# Editing a helical minibinder against a DUF6036 protein

The starting design was a 63-residue minibinder with three helices, and the modelling could not settle on how it sat against its target, a DUF6036 domain-containing protein from Planctomycetota. All structures and binding effects here are computed predictions, not experimental results.

Target sequence: MAASEFDAFCRFAFVFLQGRGTRYLVVGGLAVVVVGEPRTTADADVIVFVSQTEAELLIAQAAEAGFELREDVERRRLEETGTMRFRKGRYQIDLITASLPFEEEAYRRAAFHQLFGVLLPFPTPEDLILFKILAGRDKDILDATGIVRRHIERLDTKYLEKTLQPLCELAENMAPWKRLQEVLLRGRGLEKT

Starting binder: MERRLVERLARKLREFRREKGESIEELLHILGMFLYFYRRKHGLSRREAREIQEAVEEELRRE

Modelled complex:
């Protein structure tokens, strides 16, 4: 079977990260492919667990490994947004530097799955649902609904609710709570039409 | 720095502690999760989010 150009890019990028011993967590659309209901995606997104110095070194190493990037541009992006972007051809991997304890906890809960011939860490279904609920775009809600549907027998809804309720209270905004309830109902087939 | 946000977050987390008996470590985990999503939604830099987290932690420890 012929691998797509995107699959080849992802293998190249993840082999690069693993060769550096970088701790990372696959998020975004690739995480949905593995954890939720598969859909097409052309984006690769990871959270990386690196210091500022390690991130700057990673930029230089990526340039040396054959990613198409300008180091000065990526160092500025890193400083301004905490992100890096390693491109090759028409594809890119976006790397988001971890800076908060929740990201470490999601990494500790992560499970490894085979993708692109590489064993990669992915969030739990619950943590991915939370990422999607809080992002809140229509496509994120569709993704979250699919995750619920796929994991209906074993989903830890108590964890979801206990985690989200304080966040909504702290934000003084119950829209994410309402989105979670809708996603749970739709994913379980209990919604009204 | 968003002083109003820091004060609001500290107040809310103290309320959680009083109502539920949460340890300061549990409160800091909730704060971290909030700031992860808040930062991304509002376009804060990594530095700005860390500064808010540290300021809120300092406020919580002053009680």
């Amino acid at each position: 079977m012929a691998a797509s150009e995107f699959d080849a890019f992802c293998r190249f990028a993840f082999v690069f990260l693993q060769g550096r011993g970088t701790r990372y967590l696959v998020v975004g659309g690739l995480a949905v492919v593995v954890v939720g209901e598969p859909r097409t995606t052309a984006d690769a997104d990871v959270i990386v667990f690196v210091s500022q110095t390690e991130a700057e070194l990673l930029i230089a190493q990526a340039a040396e490994a054959g990613f198409e990037l300008r180091e000065d541009v990526e160092r500025r992006r890193l400083e301004e947004t905490g992100t890096m972007r390693f491109r090759k051809g028409r594809y890119q991997i976006d790397l988001i530097t971890a800076s908060l304890p929740f990201e470490e906890e999601a990494y500790r809960r992560a499970a490894f799955h085979q993708l692109f011939g590489v064993l990669l860490p992915f969030p739990t279904p619950e943590d991915l649902i939370l990422f999607k609920i809080l992002a809140g775009r229509d496509k994120d809600i569709l993704d979250a609904t699919g995750i619920v549907r796929r994991h209906i027998e074993r989903l830890d809804t108590k964890y979801l609710e206990k985690t989200l309720q304080p966040l909504c209270e702290l934000a003084e905004n119950m829209a994410p709570w309402k989105r979670l309830q809708e996603v749970l109902l739709r994913g379980r087939g209990l919604e009204k039409t | 720095m968003e002083r109003r946000l820091v004060e609001r977050l500290a107040r809310k987390l103290r309320e959680f502690r009083r109502e539920k008996g949460e340890s300061i470590e549990e409160l800091l985990h909730i704060l971290g999760m909030f700031l992860y999503f808040y930062r991304r939604k509002h376009g804060l830099s990594r530095r700005e989010a860390r500064e808010i987290q540290e300021a809120v932690e300092e406020e919580l420890r002053r009680e």

Edits always refer to the binder, and each trial was built on the best design so far.

## Positions across the binder's helices

Trial 1 made R46H in helix 3, where the arginine had no assignable partners. The predicted consequence was that binding held about level. Shortening the side chain and removing most of its charge left the placement unresolved, and the edit was not kept.

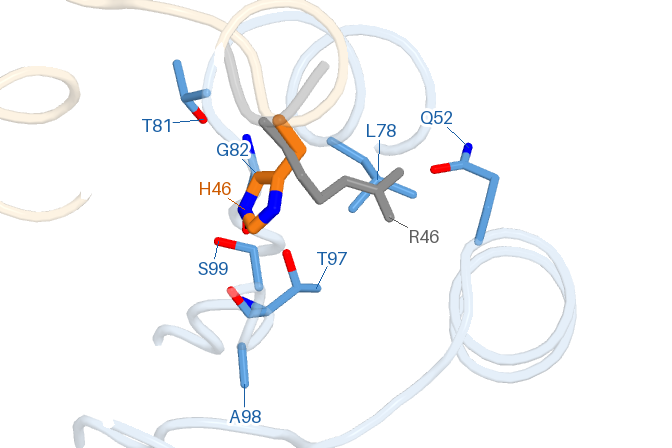
R46H near target T81, G82 and T97–S99, with the old side chain gray, the new one orange and target residues blue. The close-ups each come from a single predicted structure, whose polar contacts are dashed; the description keeps to bonds found in a majority of the models.

Trial 2 made Y36R in helix 2. Computed against the starting design, the outcome was negative for binding. Losing an aromatic ring for a charged chain may have cost useful packing, though neither version had a reliable pose to show it.

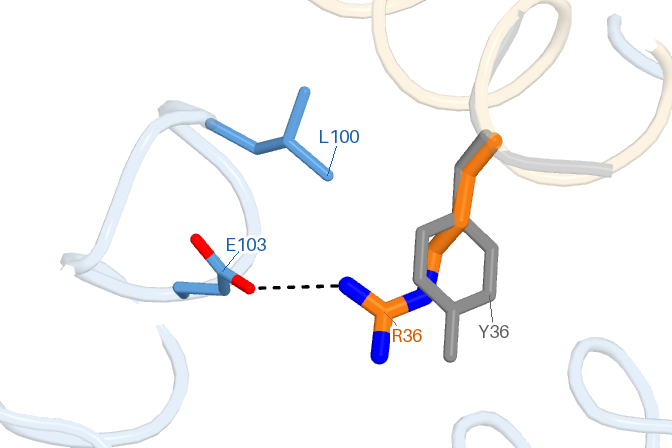
Y36R near target L100 and E103, with the old binder laid onto the new pose.

Trial 3 combined F16L in helix 1 with I30L in helix 2. As a result, predicted affinity stayed about the same. Both positions remained hydrophobic, no definite binding mode emerged, and the pair was dropped.

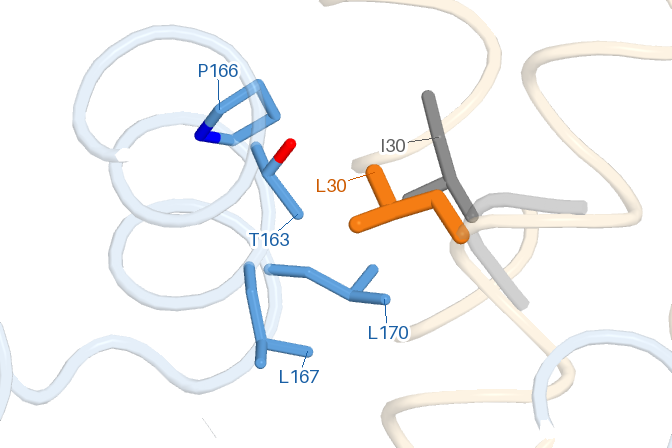
I30L near target T163, P166, L167 and L170.

Trial 4 paired F16Y with R39F in helix 2. When these were introduced, the modelled complex was essentially no different. An added hydroxyl and an extra aromatic ring left the docking uncertain, and neither was retained.

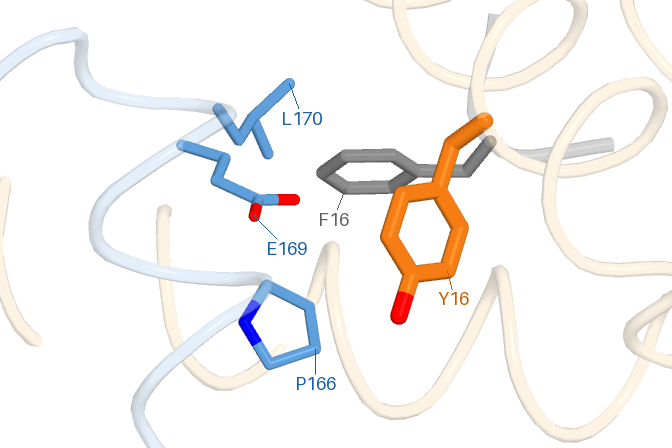
F16Y near target P166, E169 and L170.

Trial 5 made M33R, putting a charge in the middle of helix 2. The variant showed roughly unchanged predicted binding and was set aside. With the binder still unplaced, this said little about what the position preferred.

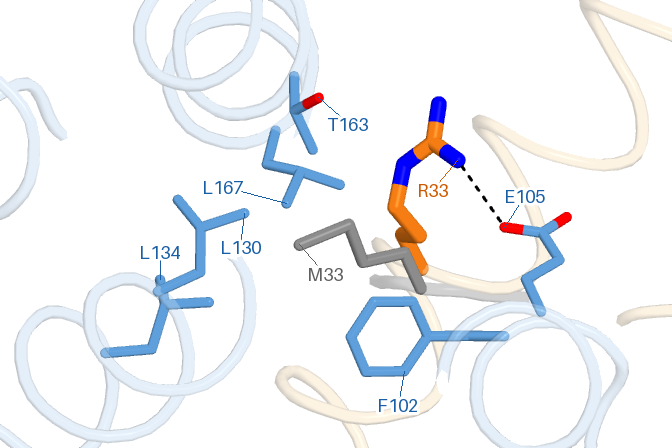
M33R near target F102, E105, L134 and L167.

Trial 6 combined F16H with L35A in helix 2. Following these edits, predicted binding was reduced. Both removed hydrophobic surface, a possible cause, but there were no trustworthy contacts and no way to separate their effects.

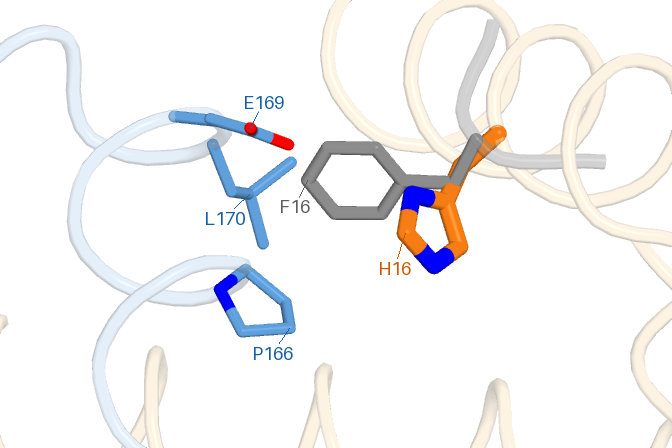
F16H near target P166, E169 and L170.

Trial 7 made R40E, reversing a charge late in helix 2. Here the prediction was that binding improved, and this became the best design so far. The binder now had a defined pose, in which E40 only grazed target L134 and A135. Such light contact did not explain the gain. One possibility was that the glutamate eased repulsion in the binder's strongly positive stretch from R39 to K41.

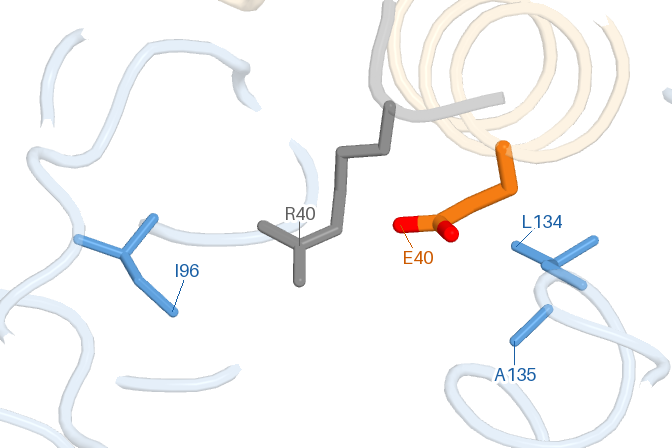
R40E near target I96, L134 and A135.

## Helix 3 and the end of helix 2

Trial 8 made R46W. In the R40E design, this arginine lay against target I96 and formed a salt bridge with target E103. The computed comparison came out negative for binding, and the pose became uncertain again. Tryptophan could not replace the charge pairing, and its bulk may have fitted poorly. The earlier neutral result for histidine had come in a design with no established salt bridge to lose.

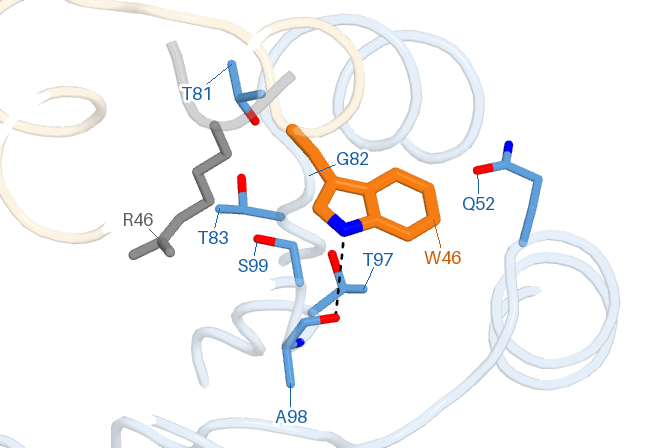
R46W near target T81, G82 and T97–S99.

Trial 9 made H42N, at a residue with no lasting target contact. Predicted affinity held about steady, and the edit was not kept. Asparagine likewise found no consistent partner. Elsewhere, binder M33, L35 and Q53 lost their packing on target L130, L100 and P101 respectively, without evident cost.

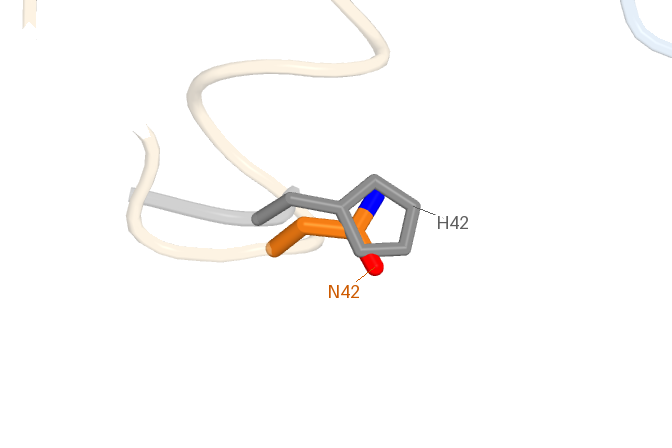
H42N, with no target residue close enough to be drawn.

## The central face of helix 2

Trial 10 made G32Y, where the glycine just brushed target L100, P101 and F102. With tyrosine introduced, the modelled complex was weaker and had no dependable pose. The helix probably passed too close to the target there to accommodate a large ring.

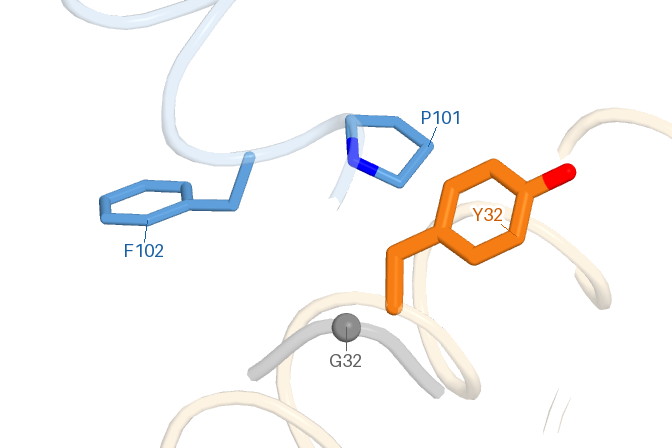
G32Y near target P101 and F102.

Trial 11 made M33K. The methionine had rested against target F102, L130, L134 and T163. The lysine variant showed poorer predicted binding and could no longer be placed reliably. Burying a charge among these mostly nonpolar residues was likely costly. Arginine had been neutral here, but only before there was a defined interface to disrupt.

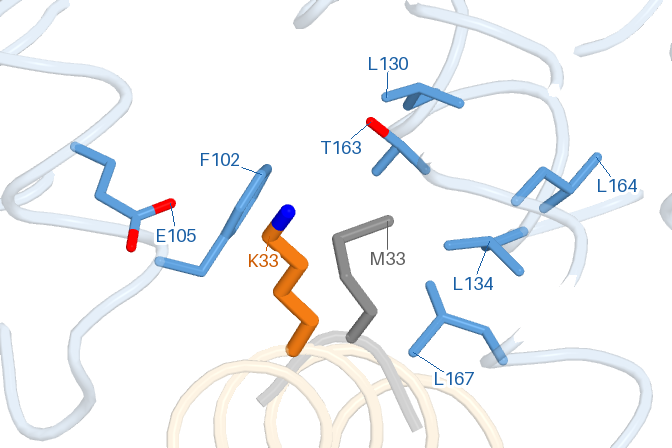
M33K near target F102, L130, L134 and T163.

Trial 12 combined F34K and K41Q. F34 had nestled against target L167, L170 and A171, while K41 made only glancing contact with target N173. Following the pair, predicted binding was sharply reduced and the pose was lost. Replacing a well-packed ring with a charge seemed the likelier cause, although neither edit was tested alone.

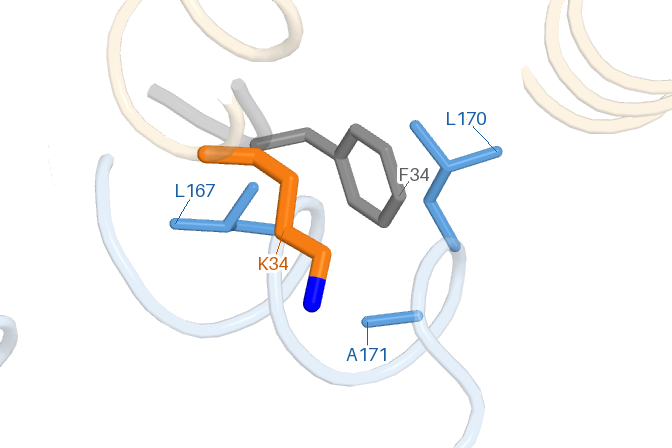
F34K near target L167, L170 and A171.

Trial 13 combined M33L and F37W. M33 touched target F102, L130, L134 and T163, and F37, one turn along, touched target L134, L167, A171, N173 and P176. The predicted consequence was a large improvement in binding, so both edits joined R40E in the best design so far. L33 retained only F102 and T163, while W37 kept all of phenylalanine's partners. The larger indole may have filled that pocket better, and leucine may have suited its neighbouring spot, but the credit belonged to the pair.

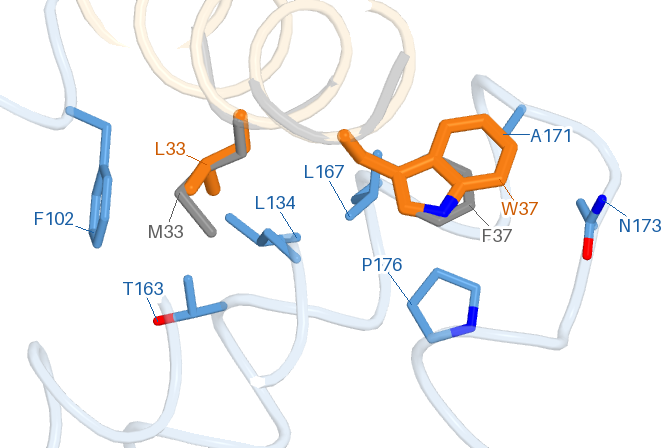
F37W and M33L near target F102, L134, T163, L167, A171 and P176.

Trial 14 made W37V, removing the ring that lay among target L134, L167, A171, N173 and P176. Computed against the best design so far, the outcome was strongly negative for binding, and no clear pose remained. Valine was presumably too short to span the pocket, and it also favors helices less. This supported a large aromatic here, without showing how much tryptophan had added over phenylalanine.

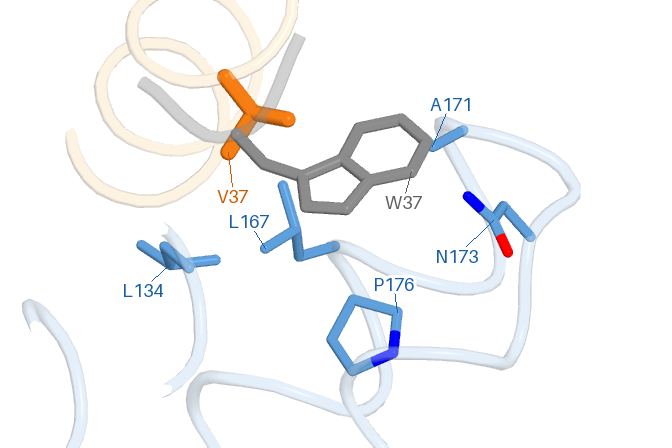
W37V near target L134, L167, A171, N173 and P176.

Trial 15 paired I30T with Y36L. I30 had touched target P166, and Y36 had lain against target L100, E103, F131 and L134. Predicted affinity held roughly level, so the pair was not carried forward. T30 kept P166 and added L170. L36 kept L100 and L134 and picked up F102, but gave up E103 and F131, while binder R50 gained contact with target S99. Alongside the earlier Y36R result, this suggested that hydrophobic character mattered more than the ring itself, though the two edits could have offset each other.

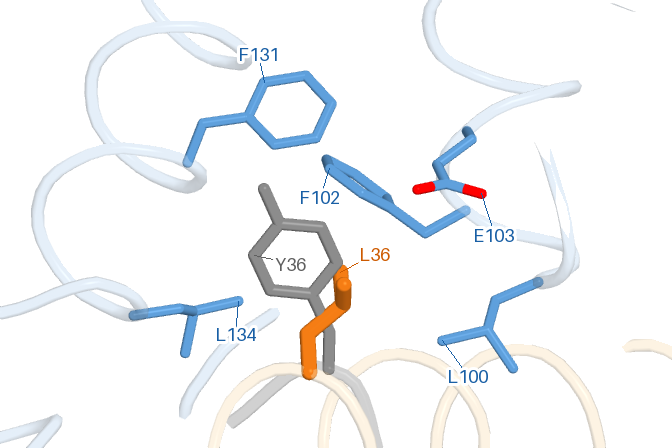
Y36L near target L100, F102, E103, F131 and L134.

Trial 16 made L33A, trimming a side chain that touched target F102 and T163. With alanine introduced, the modelled complex was tighter, and the edit was kept. A33 touched only F102, but binder H29 now packed against target Y159 and T163 and hydrogen-bonded to T163. The smaller residue may have let the helix settle closer and bring H29 into reach. Together with the lysine result, this suggested a snug, nonpolar spot that did not need a long side chain.

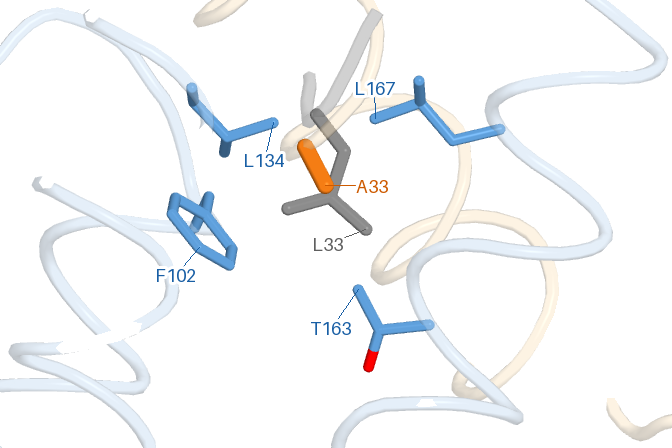
L33A near target F102, L134, T163 and L167.

## The whole interface

The best design overall came from trial 16 and differed from the start by M33A, F37W and R40E. It was predicted to bind far better than the starting design, with a confidently modelled interface.

Final binder: MERRLVERLARKLREFRREKGESIEELLHILGAFLYWYREKHGLSRREAREIQEAVEEELRRE

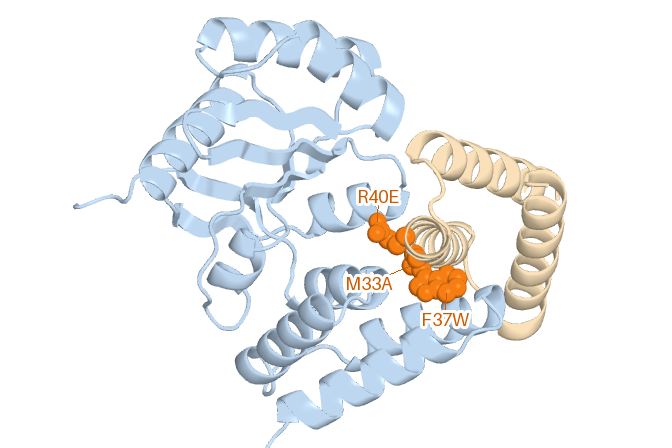
The final complex, with the target pale blue, the binder pale orange and the changed side chains A33, W37 and E40 as orange spheres.

The predictions favored a hydrophobic face on binder helix 2 as the core of the interface. Position 37 called for a large aromatic, with tryptophan in the best design, reaching from target L134 to P176. F34 covered target L167, L170 and A171 beside it. Position 36 appeared to need a hydrophobic side chain against target L100 and L134. Small residues suited the approach to target F102, with glycine at 32 and alanine at 33, while H29 hydrogen-bonded to target E105 and T163.

The flanks added packing and charge pairing, though most of these contacts were not tested individually. In helix 1, L9, K12, L13 and F16 gathered around target L170, R8 hydrogen-bonded to its backbone, and K12 paired with target E172. On the other side, binder R39 and R46 formed salt bridges with target E103, and R47 with target E79. Glutamate was favored over arginine at position 40, despite its minimal contact.

The changes the predictions argued against were a bulky ring at 32, a much smaller residue at 37, tryptophan in place of R46, and positive charge on the hydrophobic face at 33, 36 and probably 34.